Editing an antibody Fv against the bacterial glycine cleavage system H protein

The target was the bacterial glycine cleavage system H protein: MSITEKILCSKSHEFLLDNGDNTFTIGLTDYAVEQLGDIVFLELPEVDTEYKKGETFATIESVKAASEIYMPISGKIIEINEEAVDSPEILNEDSYEKGWLVKIEATGDAANEQNDLLEYEDYKEELE

The starting binder was an antibody Fv with these heavy and light variable domains: VH: QVQLQQWGAGLLKPSETLSLTCAVYGGSLRGEISSWIRQPPGKGLEWIGEIDSSGFRNYNPSLKSRVTMSVDTSKNQFSLKVSSVTAADTAVYFCARHFIFSRYFDVWGKGTTVTVSS VL: QSVLTQPPSASGTPGQRVSISCSGSSSNIGSHAVWWYQQLPGTAPKLLIFLTYYRPSGVPDRFSGSKSGTSASLAISGLRSEDEADYYCAALEGRDLRAVFGTGTKVTVL

Co-folded model of the target and the binder:
């Protein structure tokens, strides 16, 4: 299965990958990064910080805009992508395997909180 | 430079449907979120709702039973309808937009005054 | 409907510093960045501050934003007559990407 067959997407364009052990990988969809353009700055949270679904956990800046990045489900940060902070342009190369942002341990009702997220093919149809 | 031009009927009677249109010049609806915000006379701003280029809609819960937004990508336009208007719907209505990943409204229309008579 | 609370007015003389508070809750300001808009009489609002702290190009550095907990603040240093306007804070509310605005503050330059 390709990575896009395994992710859920939010309407604010974050992806959620279930790692299978109550941990999840979070980043921006390829569409989000394409629309942002060249990524120049990324600010990620400290490990062990807890966020609720919908809460801002990071900020990103491109040549076009600055934006917040929102938690697709509630969780505690267990890992950040230090390479992405050091070299934000890797998001433009690959927003999924190289350009993931954080890994979390879910802290809320993860199954219920995923109900408004879309599989990638349905997400793409909303974009047209 | 992106600009928004808006139009629609400014004087309505109670129970009528408010209908406004906003056109985008110097840019595209794609990659943008299109929104309507209103301001009653002498009062603050109220977010009505937003629509993306695919037609996905997000409305203010207090208004959503009466609000419909639409997009026409071939004309680079988006629209607002508010049904069953009352005097409480009297306001200046602004169209606005933001880049899909920014939540700040960086381009605004000049506003359309809508008055609902008694 | 959620709303962010601002003082209805603030005033100062030219050269003074004026601060405008914006009070919210854990579900809006406590969870999200804050934006500020300036609205001159008879015009549409204009973005003044984004992501709580940052000025878009063309906004003078005498405007600054901050937040602490569930409250945010806009400061105008070196007040000028052209700063006489209404000022609105804004943030997302909850998890639904819904924007909420502050009640607005009229700044008067004496």

Binder residues carry the prefix H: for the heavy chain or L: for the light chain, and target residues have no prefix. Numbering runs sequentially along each chain and follows no antibody scheme. All structures and outcomes here were computed, and none was measured.

The site centred on the strand residues H13, A65 to E68, and Y70, bordered by helical A32, Q35 and L36 and by a loop from K53 to T56. In the starting model, CDR-H3 laid H:F99 and H:F101 against the helical side, while CDR-H2 reached K11 and the target's C-terminus. The light chain covered A66, E68, Y70 and the loop. Each round edited the best design so far, called the template, and was judged against it.

Round 1. The edit H:F99A was predicted to be harmful. In the template, this CDR-H3 phenylalanine rested on Q35, L36 and A65, spanning helix and strand. With alanine, the binder could not be placed reliably on the target, so there were no new contacts to compare. A methyl group was probably too small to cover the surface that the ring had occupied. The starting design remained the template.

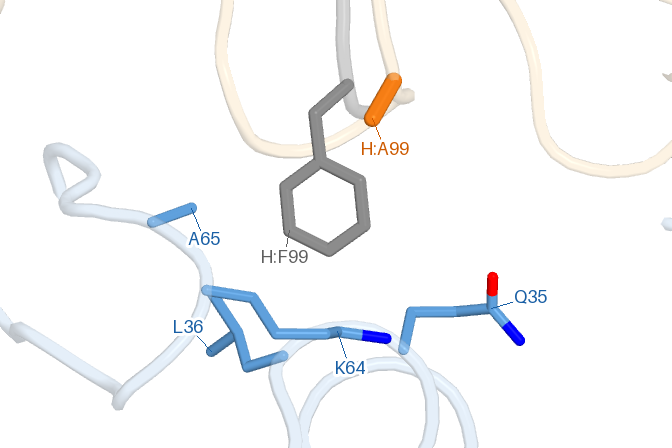
H:F99A is shown with the old side chain in gray, the new one in orange, and target residues Q35, L36, K64 and A65 in blue. The close-ups each come from a single predicted structure, whose polar contacts are dashed; the text follows the consensus of the predictions, so the two can differ.

Round 2. The design combining H:S54G, H:F56W and L:A33S was predicted to bind better. In CDR-H2, glycine gave up the serine's hydrogen bond to the E126 backbone and only grazed E128, while tryptophan lay against K11 as phenylalanine had. In CDR-L1, L:S33 kept the backbone hydrogen bond to E68 and added one from its side chain. A hydroxyl is a good partner for a carboxylate, but the gain could not be assigned to any one edit. All three entered the template.

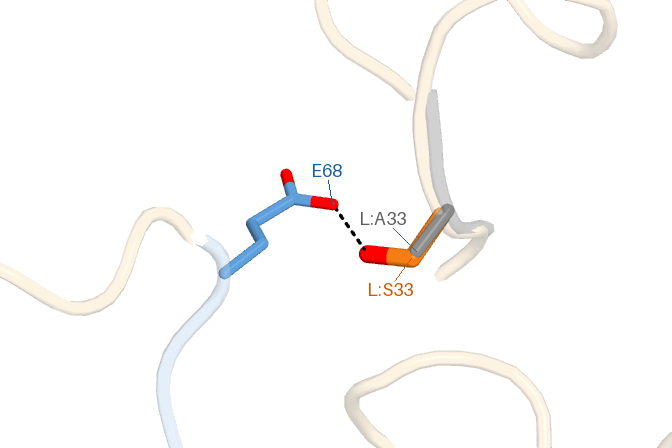
L:A33S is shown beside target residue E68.

Round 3. L:S31A was predicted to be harmless, with no clear gain or loss. This CDR-L1 residue stopped touching E55 but kept its hydrogen bonding to T56, and elsewhere H:I100 came against Q35. The bonds to T56 used the binder's backbone, which may explain why the hydroxyl was dispensable. The template kept serine.

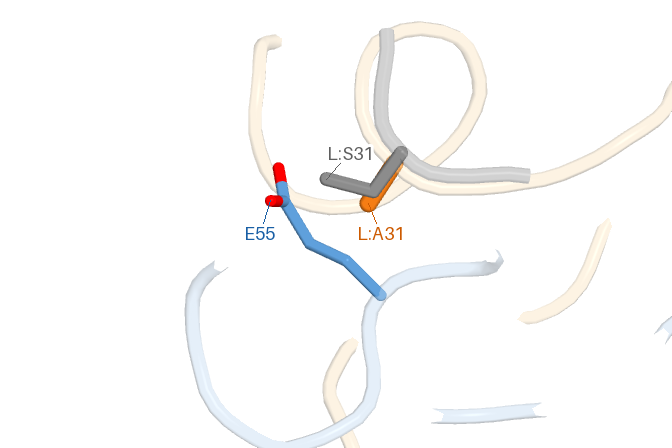
L:S31A is shown beside target residue E55.

Round 4. L:L92Q was computed to be unfavorable. The CDR-L3 leucine had leaned on Y70, and glutamine preserved that contact while adding a hydrogen bond to it. New packing also appeared between H:Y104 and A66, L:L51 and T59, and L:R95 and G54. These gains did not explain the result, although the cost of partly burying an amide was one possibility. The edit was dropped.

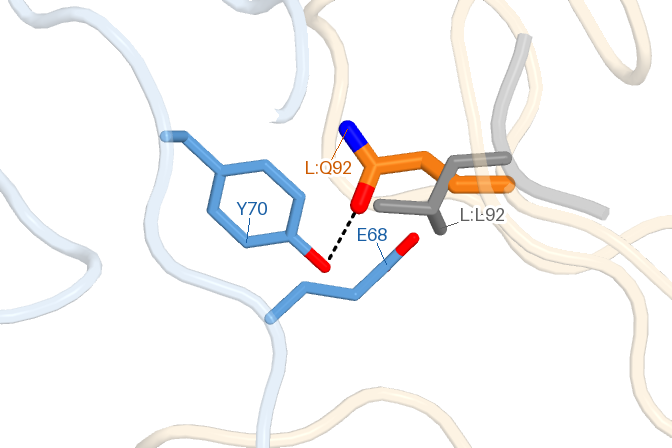
L:L92Q is shown with target residues E68 and Y70.

Round 5. Together, H:G54E, L:Y54V and L:L97F were expected to hurt. Beforehand, H:G54 had only brushed E128, L:Y54 in CDR-L2 had no consistent partner, and L:L97 in CDR-L3 had lightly touched K11, S12 and Y70. The edited Fv had no dependable position on the target. A glutamate near the acidic C-terminus or a bulkier ring in CDR-L3 might have been responsible, but the edits were not separated. None was kept.

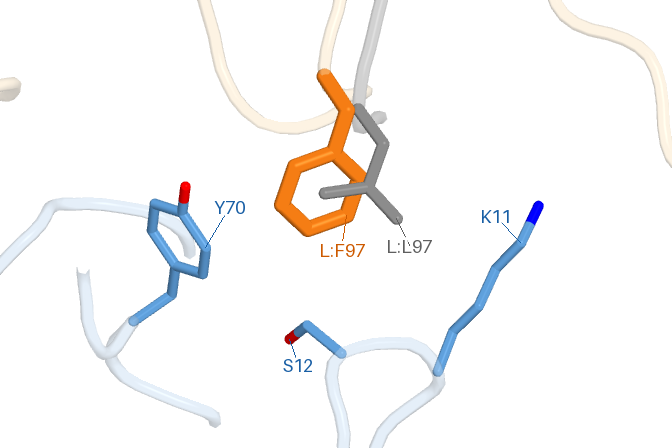
L:L97F is shown with target residues K11, S12 and Y70.

Round 6. L:Y54E was computed to be neutral. Neither tyrosine nor glutamate made lasting contact with the target from this CDR-L2 position, so the new charge probably stayed in solvent. The template was unchanged.

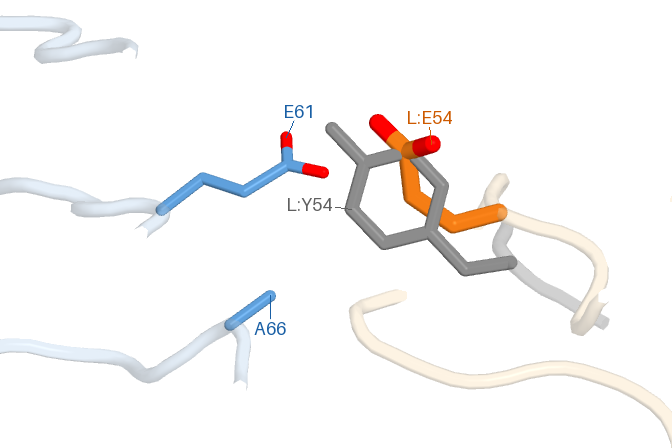
L:Y54E is shown with target residues E61 and A66.

Round 7. L:R95P was predicted to be helpful. This CDR-L3 arginine had formed a salt bridge with E113 in the starting model, but in the current template it only lay against K53, as did the proline that replaced it. The contacts therefore gave no direct explanation. Proline may have stiffened the loop, or the benefit may have come from removing a positive charge beside a lysine. The edit was carried forward.

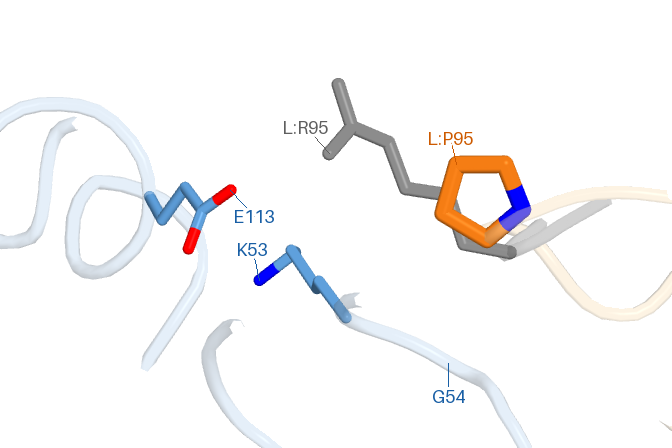
L:R95P is shown with target residues K53, G54 and E113.

Round 8. With L:G94A, the Fv was predicted to bind better. The CDR-L3 glycine had made no persistent contact, whereas alanine settled against G54. In CDR-L1, L:S31 gained a hydrogen bond to E55, and L:H32 exchanged its bond to T56 for one to the G54 backbone. A target glycine leaves room for a close approach, and the added methyl plausibly filled that space while restraining the binder's loop. Alanine joined the template.

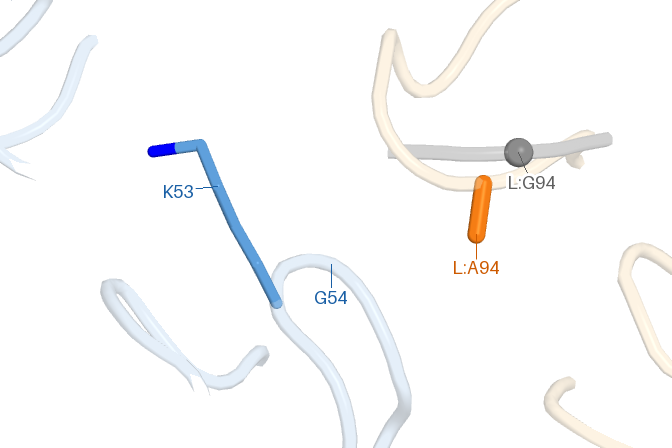
L:G94A is shown with target residues K53 and G54.

Round 9. The combination of H:F101M, L:S31R and L:S33K was predicted to bind far worse. Methionine retained the ring's contacts with H13, A32 and L36, kept the backbone bond to S67, and reached L28. L:R31 lost the hydrogen bond to E55 and brought its positive charge close to K52. L:K33 lay along T56 and E68, losing the side-chain hydrogen bond to E68 without forming a salt bridge. CDR-L3 also lost its packing against K53 and G54, although L:F50 gained contact with A66. The long cationic side chains may have displaced the light chain, but no single edit could be blamed. All three were discarded.

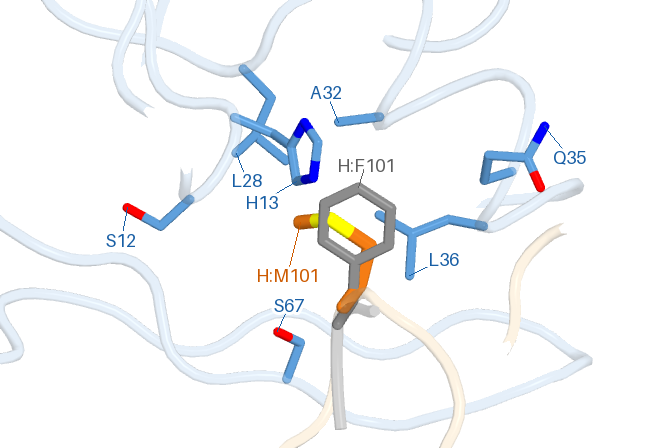
H:F101M is shown among target residues including H13, L28, A32, L36 and S67.

Round 10. L:H32N was computed to be favorable. The CDR-L1 histidine had bonded to the G54 backbone and touched E55 and Y70. Asparagine held on to G54 and Y70 and added hydrogen bonds to the backbone and side chain of T56. Its compact amide seemed to suit this polar loop well enough to outweigh the bonding that L:S31 lost to E55 and, in part, to T56. The edit was adopted.

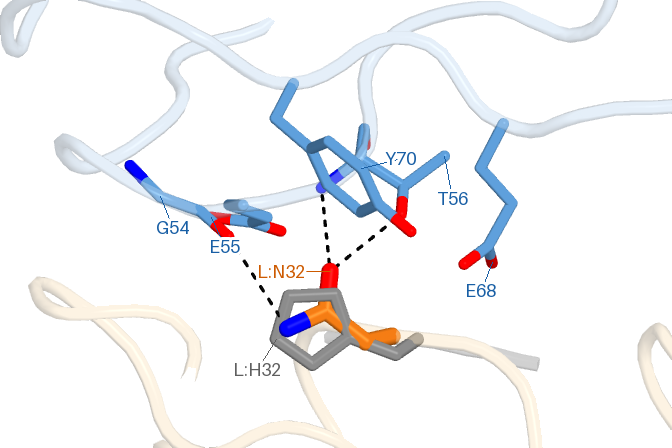
L:H32N is shown with target residues G54, E55, T56, E68 and Y70.

Round 11. H:F101V paired with L:L97I was predicted to be harmful. Valine kept the backbone bond to S67 and the packing against A32 and L36, but no longer reached H13 or Q35. Isoleucine touched G54 and Y70 just as leucine had. Valine's short reach was a plausible cause, though either β-branched residue could have strained its loop. Neither edit was retained.

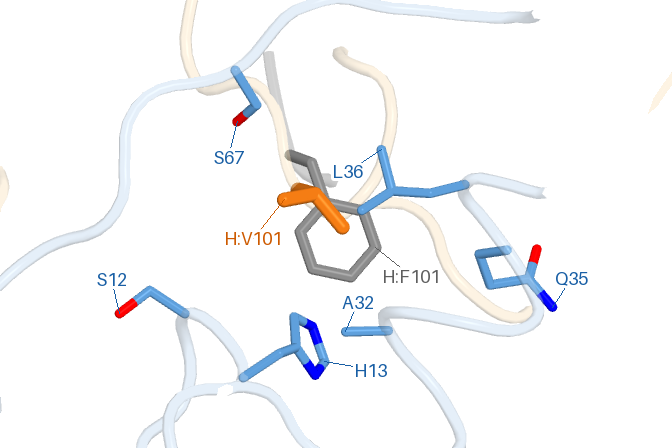
H:F101V is shown among target residues including H13, A32, Q35, L36 and S67.

Round 12. H:I100V was expected to make little difference. Shortening this CDR-H3 side chain removed its contact with Y31 and preserved the one with H13, which suggested that touching Y31 contributed little. Isoleucine stayed in the template.

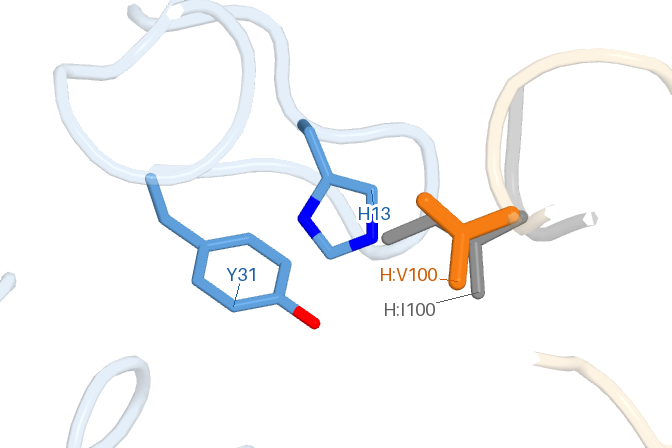
H:I100V is shown with target residues H13 and Y31.

Round 13. H:F101L together with L:S31A was expected to help. Leucine gave up Q35 but kept H13, A32, L36 and the backbone bond to S67, and neighbouring H:S102 gained hydrogen bonds to S67 and the A66 backbone. L:A31 met E55 and T56 as serine had. Since L:S31A alone had been neutral in round 3, leucine was the likelier contributor, although that test used an earlier template. Unlike valine, it still reached H13, and it may have let CDR-H3 settle closer to the strand than the ring did. Both edits were carried forward.

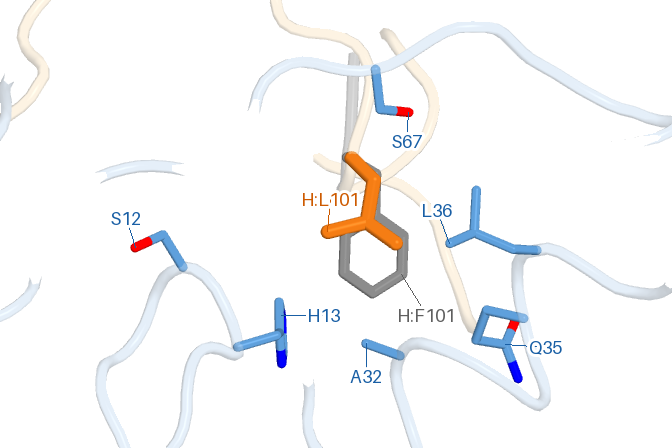
H:F101L is shown among target residues including H13, A32, Q35, L36 and S67.

Round 14. The pair H:R57T and H:Y104W was computed to be favorable. Neither arginine nor threonine engaged the target steadily from the CDR-H2 position. In CDR-H3, tyrosine had only skimmed A66, whereas tryptophan pressed against it. Meanwhile H:S102 lost its bond to S67, and L:D96 came near the similarly charged D116. Better coverage of A66 by the larger ring was a reasonable explanation, but an indirect effect of threonine could not be excluded. The template took both edits.

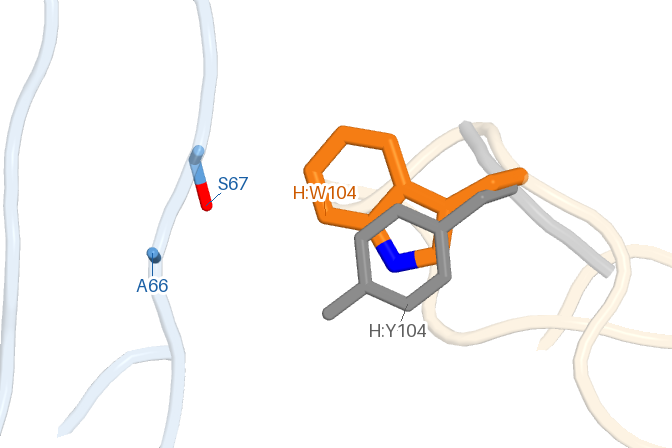
H:Y104W is shown with target residues A66 and S67.

Round 15. L:L92S was predicted to be harmless but no improvement. Serine kept only a trace of leucine's contact with Y70. Elsewhere, H:S102 regained its bond to S67, H:W104 reached E68, and L:D96 was no longer close to D116, changes that may have offset the lost packing. Polarity alone therefore seemed not to explain the result with glutamine in round 4. The template kept leucine.

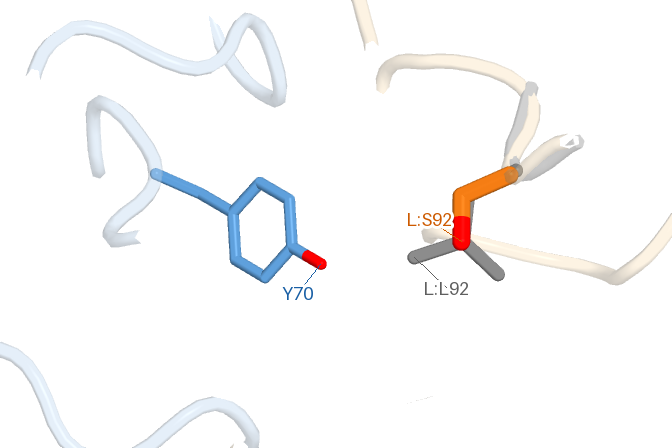
L:L92S is shown beside target residue Y70.

The best design overall was the template produced in round 14: VH: QVQLQQWGAGLLKPSETLSLTCAVYGGSLRGEISSWIRQPPGKGLEWIGEIDSGGWTNYNPSLKSRVTMSVDTSKNQFSLKVSSVTAADTAVYFCARHFILSRWFDVWGKGTTVTVSS VL: QSVLTQPPSASGTPGQRVSISCSGSSSNIGANSVWWYQQLPGTAPKLLIFLTYYRPSGVPDRFSGSKSGTSASLAISGLRSEDEADYYCAALEAPDLRAVFGTGTKVTVL

It carried H:S54G, H:F56W, H:R57T, H:F101L and H:Y104W in the heavy chain, and L:S31A, L:H32N, L:A33S, L:G94A and L:R95P in the light chain. It was predicted to bind far better than the starting Fv, and its interface was modelled with confidence.

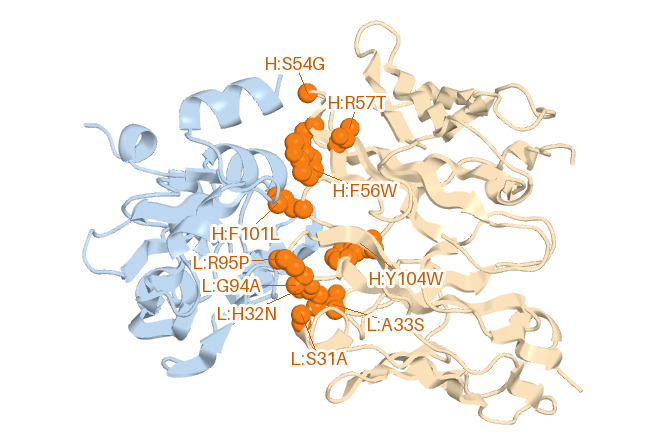
The whole final complex is shown with the target in pale blue, the binder in pale orange, and the side chains that differ from the start as orange spheres.

Against this target, the predictions favored a hydrophobic CDR-H3 lying across helix and strand. That meant a large side chain such as H:F99 over Q35, L36 and A65, and one long enough, like H:L101, to reach H13 as well as A32 and L36. H:W104 covered A66, although it, like H:L101, was favored only as part of a pair.

On the light chain, the predictions favored compact residues. L:A31 bonded to T56 through its backbone, L:N32 offered an amide to G54 and T56, and L:S33 offered a hydroxyl to E68, while L:A94 and L:P95 fitted against G54 and K53. There was latitude for valine at H:I100, glutamate at L:Y54 and serine at L:L92. The predictions argued against trimming H:F99 to alanine or replacing L:L92 with glutamine. Less directly, because the evidence came from combined edits, they also argued against valine in place of H:L101 and long positive side chains in place of L:A31 and L:S33.